# A minibinder against an Enterobacter DUF5405 domain-containing protein

Target sequence: MKLNIEVGSKYVITGTKFDLVLSEKKTVTDEKSKNFGNEIVSRLGYFSTFDKLVKELCHKEILESEAQSLAELKTHIDDLSIELAEGVNDFLERAQ

Starting binder sequence: EEEEEEEEKEMLKELAEGIEKGADKLIKEAKKELKKFVKDEDEVEKIVSKPQKRFAKLLDAVKAAISS

The two are predicted to dock like this:
Amino acid sequence: MKLNIEVGSKYVITGTKFDLVLSEKKTVTDEKSKNFGNEIVSRLGYFSTFDKLVKELCHKEILESEAQSLAELKTHIDDLSIELAEGVNDFLERAQ
Amino acid sequence: EEEEEEEEKEMLKELAEGIEKGADKLIKEAKKELKKFVKDEDEVEKIVSKPQKRFAKLLDAVKAAISS
């Protein structure tokens, strides 16, 4: 069984239990690119365990968001938790 | 043979462990950032309680999938 968990529209987690890959989905905005307007997948890192991957995802989403208010930070935390939970649940339904 | 079902259950067990540990790390990082805005530890715990409950329910769902 191969892992495939989509976290919102921005991230996908793939791989096997021994080699996890976190990737970012991006829409190409360079009008000169042949991929303009298309979604590409950019690999962010490799992880040996799911918890290490989640830590990196949290760092990227929470810290790099540069939240300037409590309200913004609360929203980022909640959204990440929702999207991750939904991604895992969707994977479980497909695995059944 | 039954080997594919055993491998699937083993993967789900690894996922459950990963979710439990990953949730702890998410909450820990979230608390760290929240403390930049909120000094009251009880308020920080209140804010993270919602994600914590969400992950607890998720862990139950993974464990149920293992049992079926």

All structures were computed rather than measured, as was every verdict on whether a change strengthened, weakened or maintained binding.

## Contacts along the two binder helices

The first variant, E8M with E14Y, K50I and P51L, was a much poorer predicted binder than the starting design. In helix 1, E8 had rested against target M1 and E14 had grazed target K17, while K50 and P51 in helix 2 had lain near target D78 and S81, respectively. The variant could not be placed reliably on the target, leaving the responsible replacement unclear.

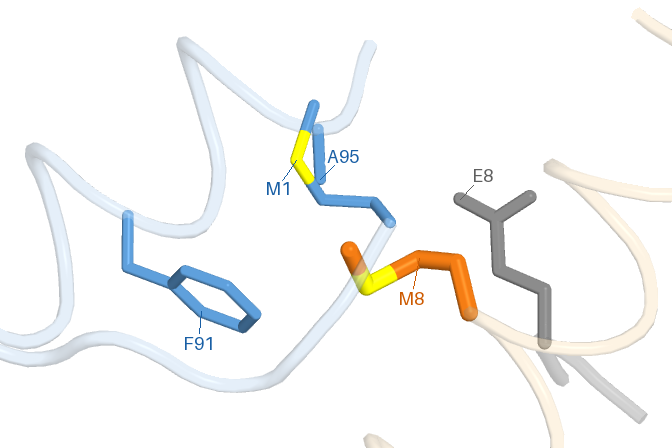
E8M is shown near target M1, F91 and A95, with the old side chain gray, the new one orange and target residues blue. Only one of the repeated predictions is pictured each time, with dashes for its possible hydrogen bonds; the text counts only contacts that most of the models share.

E10R left predicted binding about the same. E10 had formed a salt bridge with target K17, whereas arginine found no lasting partner, so that charge pair was probably dispensable.

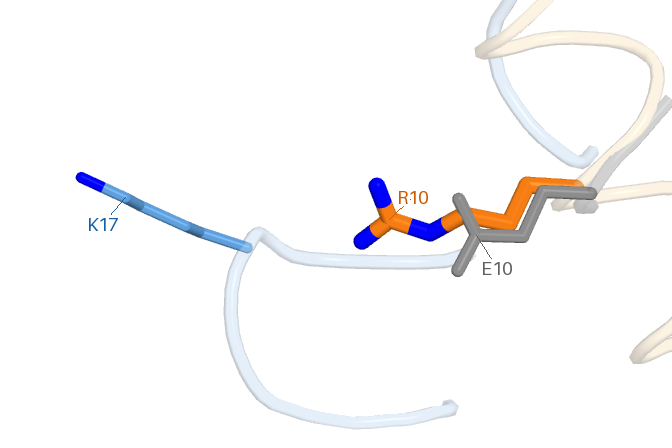
E10R is shown beside target K17.

Combining G18R, K21E, F55Y and L58F gave a much poorer predicted binder. G18 and K21 had faced target D51, while F55 had lain against target S81 and L84, and L58 against target A85 and V88. No dependable pose emerged. Crowding or repulsion between E21 and target D51 could have contributed.

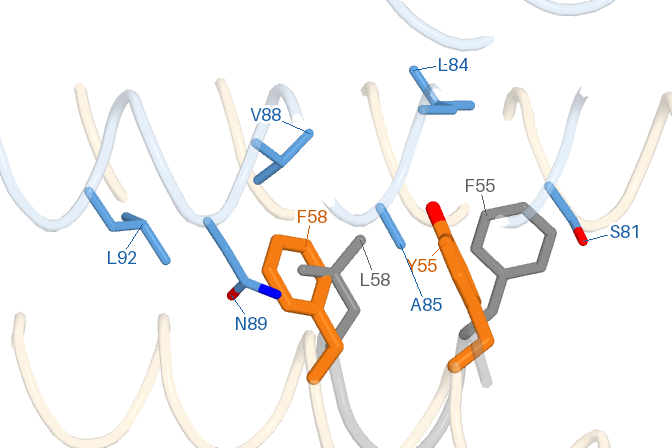
L58F and F55Y are overlaid on the earlier design's pose, near target S81, L84, A85, V88 and L92.

A65L, near the end of helix 2, made no appreciable difference to predicted binding. Leucine settled against target L92 and Q96, which alanine had hardly reached, but other contacts shifted without net benefit.

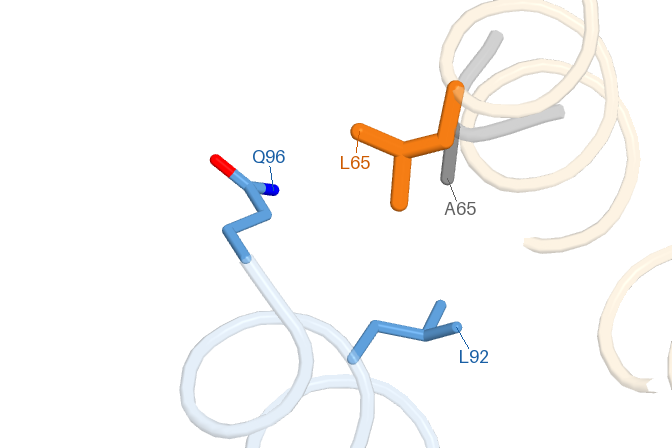
A65L is shown with target L92 and Q96.

With G18R, K21R and F55T, the design was a far poorer predicted binder, and its placement was uncertain. Arginine put a long side chain where glycine had skirted target F50 and D51, and threonine removed the ring beside target L84. Either might have outweighed keeping a positive charge at binder position 21.

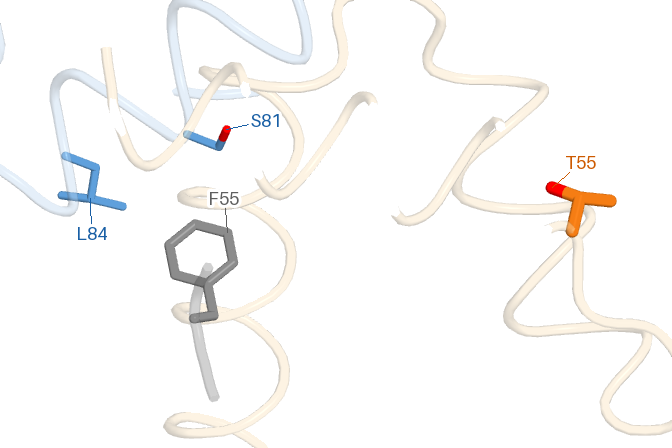
F55T is overlaid on the earlier design's pose beside target S81 and L84.

V62R alone made a much poorer predicted binder. The helix 2 valine had contacted target L92, and with arginine there was no reliable pose. A long, charged side chain was probably ill suited to this nonpolar patch.

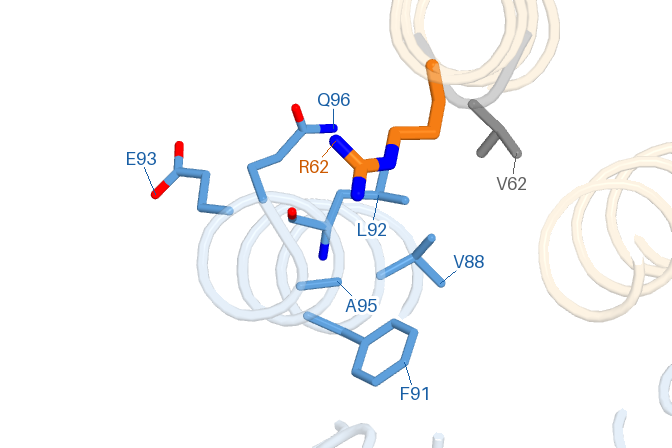
V62R is overlaid on the earlier design's pose near target V88, F91 and L92.

## The ends of helix 1

E10K, E29K and F37Q together also yielded a far poorer predicted binder with no well-defined pose. E10 and E29 had been near target K17 and K55, so both new lysines risked repulsion. F37, at the end of helix 1, had covered target Q68, S69, L70 and L73, and losing that ring was another plausible cause.

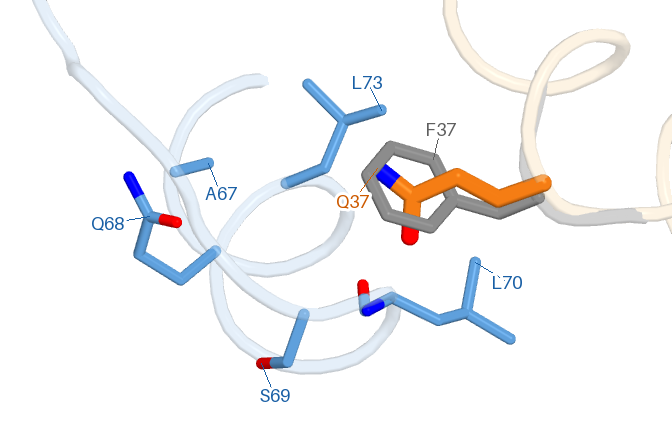
F37Q is shown with target Q68, S69, L70 and L73.

The variant carrying E8P, E10M and F55A was a much poorer predicted binder and lacked a dependable pose. Proline could have disturbed helix 1 near target M1, methionine could not form the salt bridge to target K17, and alanine removed the ring beside target L84. None was carried forward, so the starting design remained the parent sequence.

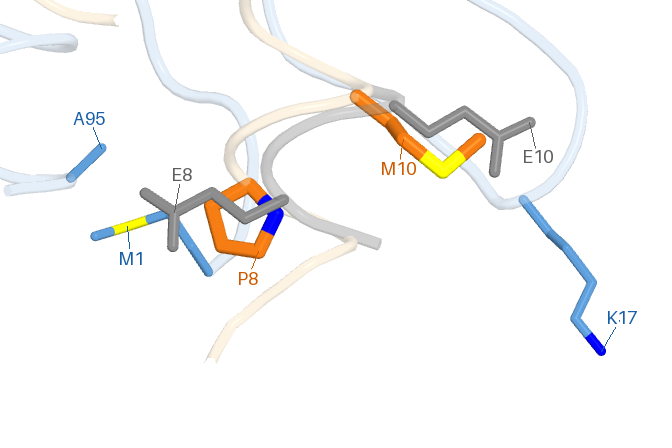
E8P and E10M are shown near target M1, K17 and A95.

## The middle of helix 1 and the far end of helix 2

E29I produced a better predicted binder and became part of the parent sequence. Glutamate had only brushed target K55, whereas isoleucine packed against target C58 and L63. This stretch of target helix apparently offered more to a nonpolar side chain than to a loosely paired charge.

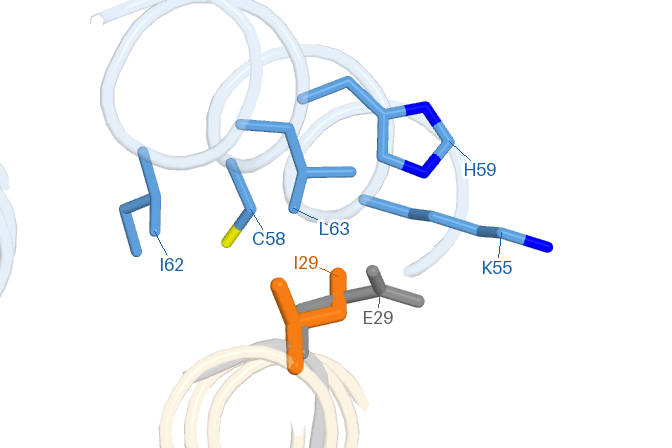
E29I is shown with target K55, C58, I62 and L63.

Adding M11F, L58A and V62I made that parent a much poorer predicted binder. M11 had touched target M1, K2 and L3, but phenylalanine kept only L3. Alanine gave up leucine's packing on target A85 and V88, although the isoleucine sat more closely against target V88 and L92. Binder L15 also lost target F50, suggesting a wider loosening.

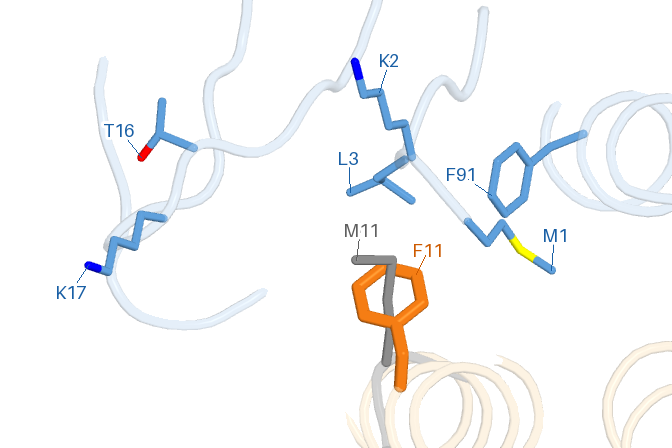
M11F is shown near target M1, K2, L3 and F91.

L26F, A61N and A65L together gave a better predicted binder, and all were retained. In helix 1, L26 had contacted target C58 and L80; phenylalanine kept these and reached target I62, I77, S81 and L84. N61 just grazed target N89, and L65 met target L92. Fuller occupation of the hydrophobic groove by F26 was an attractive explanation, though it was never tested alone.

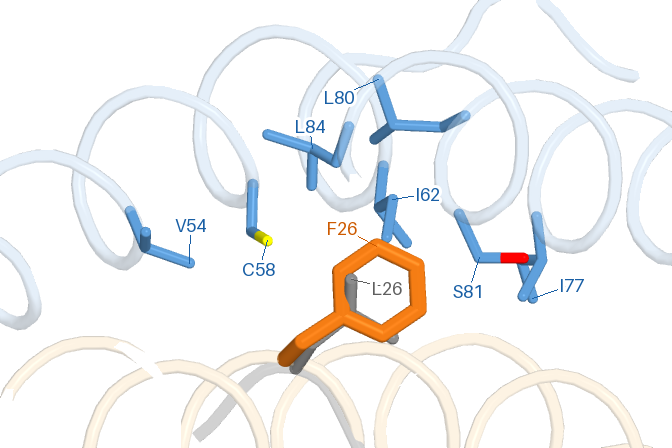
L26F is shown among target C58, I62, I77, L80, S81 and L84.

A much poorer predicted binder resulted from E7V, G22K and A30Y, with no trustworthy placement on the target. E7 had been peripheral, near target M1, but G22 had faced target D51 and V54, and A30 had sat against target I77. Enlarging these small residues may have kept helix 1 from seating.

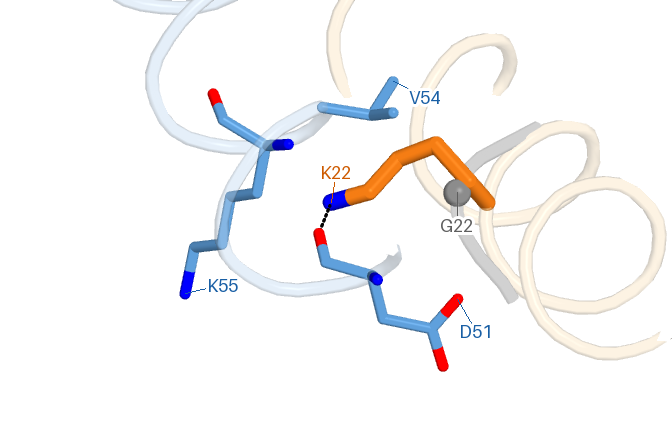
G22K is shown near target D51, V54 and K55.

## The surface around target M1, F50 and F91

M11F on its own was about as good a predicted binder as the parent sequence, and was not kept. The ring preserved methionine's contacts with target M1, L3 and F91 and added target K17, while binder E14 lost its packing on that lysine.

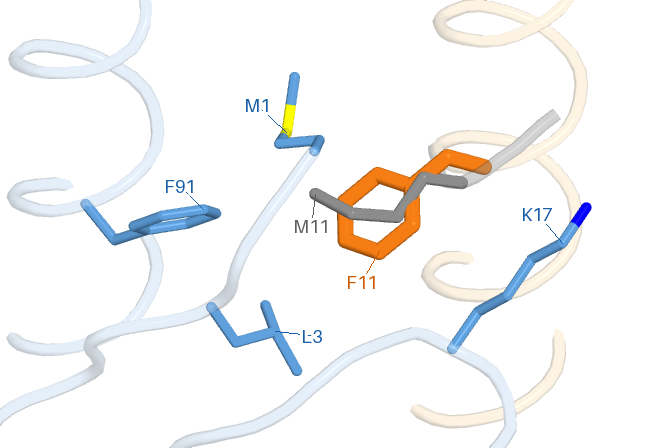
M11F is shown with target M1, L3, K17 and F91.

I19F made a poorer predicted binder. Isoleucine had scarcely touched target F50 and V88, and phenylalanine packed on both and on target L84. However, binder F26 lost target L84, and binder E8 and M11 lost target M1 and F91. In this parent, the ring seemed to gain contacts at the expense of others along helix 1.

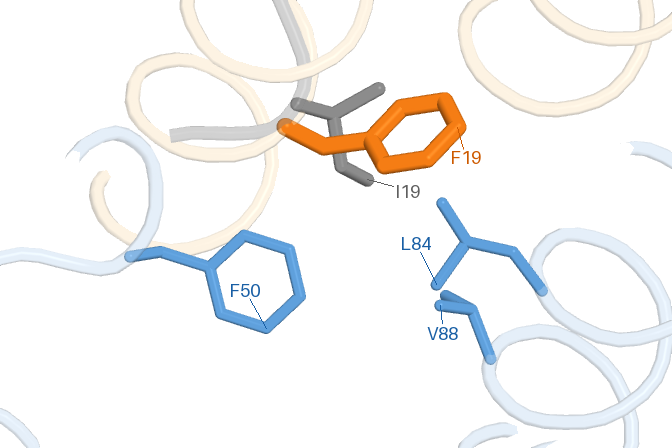
I19F is shown with target F50, L84 and V88.

I19F combined with K25L, K46Q and K50E was likewise a poorer predicted binder. F19 again met target F50 and L84, and binder F26 again lost L84. L25 still touched target D51 but gave up lysine's salt bridge to it, and K50E removed a salt bridge to target D78. Binder position 46 had no steady contact in either form.

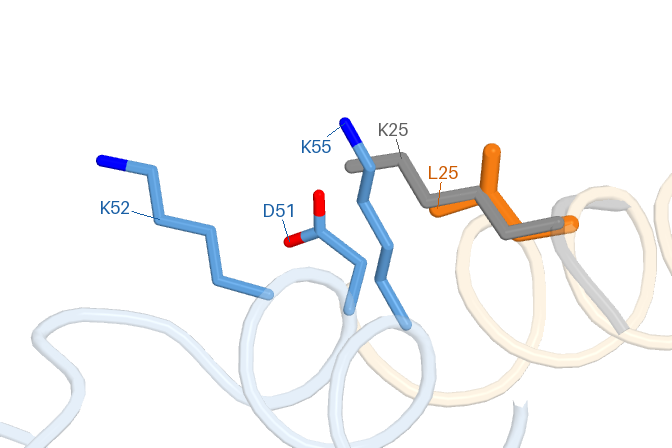
K25L is shown near target D51, K52 and K55.

Predicted binding was essentially unchanged by E7A, which was not retained. Glutamate had only skimmed target M1 and alanine made no persistent contact, as expected of a position at the interface's edge.

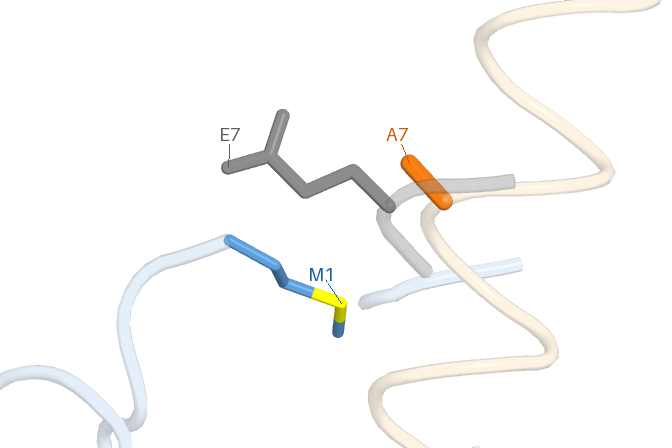
E7A is shown near target M1.

The variant with E8K, M11F, L58A and V62I was a better predicted binder and became the parent sequence. K8 and F11 maintained their predecessors' contacts with target M1, L3 and F91. A58 kept target V88 but not A85, and I62 closed on target L92. Elsewhere, binder L15, I19 and F26 gained target F91, F50 and V54, respectively, although the salt bridge from binder K25 to target D51 was lost.

Three of these replacements had fared badly together before. Both E8K and the intervening L26F, A61N and A65L distinguished the two cases, so the reversal could not be assigned to one residue.

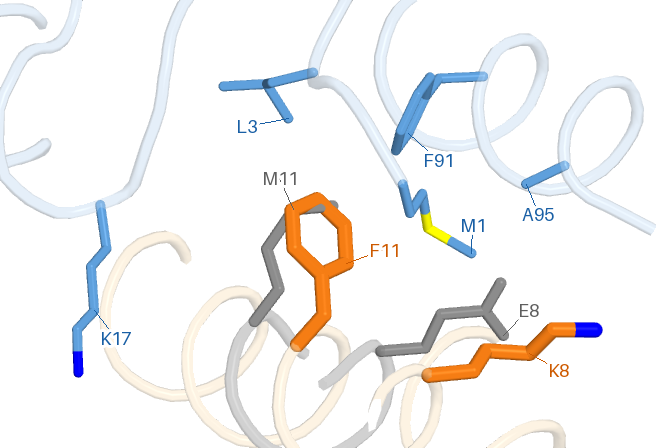
M11F and E8K are shown near target M1, L3, K17, F91 and A95.

I19F, K25I and D60A gave a predicted binder on a par with this parent, and were not adopted. F19 added target V88 to the existing F50 contact, while binder A58 exchanged target V88 for A85. I25 kept target K55 but lost D51, and binder position 60 had no steady contact before or after. Again, the added ring seemed to redistribute packing.

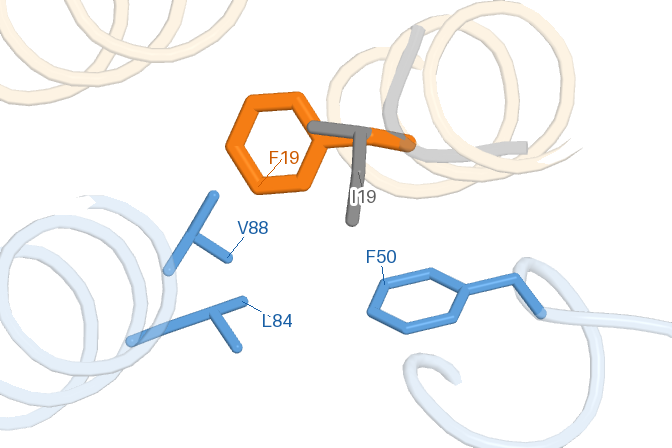
I19F is shown beside target F50, L84 and V88.

## The interface as a whole

The best design carried E8K, M11F, L26F, E29I, L58A, A61N, V62I and A65L. It was a far better predicted binder than the starting design, with a confidently modelled interface.

Final binder sequence: EEEEEEEKKEFLKELAEGIEKGADKFIKIAKKELKKFVKDEDEVEKIVSKPQKRFAKALDNIKALISS

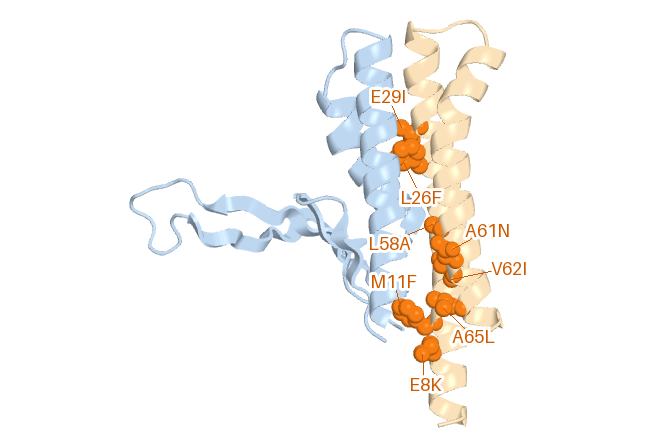
The final complex is shown with the target pale blue, the binder pale orange and side chains that differ from the start as orange spheres.

The predictions favored a largely nonpolar face on helix 1. Binder F11, L15 and I19 covered the patch formed by target M1, L3, F50 and F91, while F26 filled the groove between target C58 and L80. Beside it, a branched hydrophobe at binder position 29 was the only improvement shown in isolation. Binder A30, L34 and F37 continued the packing over target I77, L73 and L70.

On helix 2, the favored design had an aromatic F55 against target L84, a small A58 against target V88, and aliphatic I62 and L65 on target L92. Polar contacts accompanied this packing: binder R54 paired with target D78 and S81, N61 with target N89, and E14 with target K17.

The predictions argued most directly against arginine at binder position 62, and phenylalanine at 19 never brought a gain. Enlarging binder G18, G22 or A30, or replacing F37 or F55, coincided with large predicted losses, though always alongside other replacements. The predictions therefore favored keeping those residues and extending nonpolar contact where the target left room, checking each replacement in the sequence that would carry it.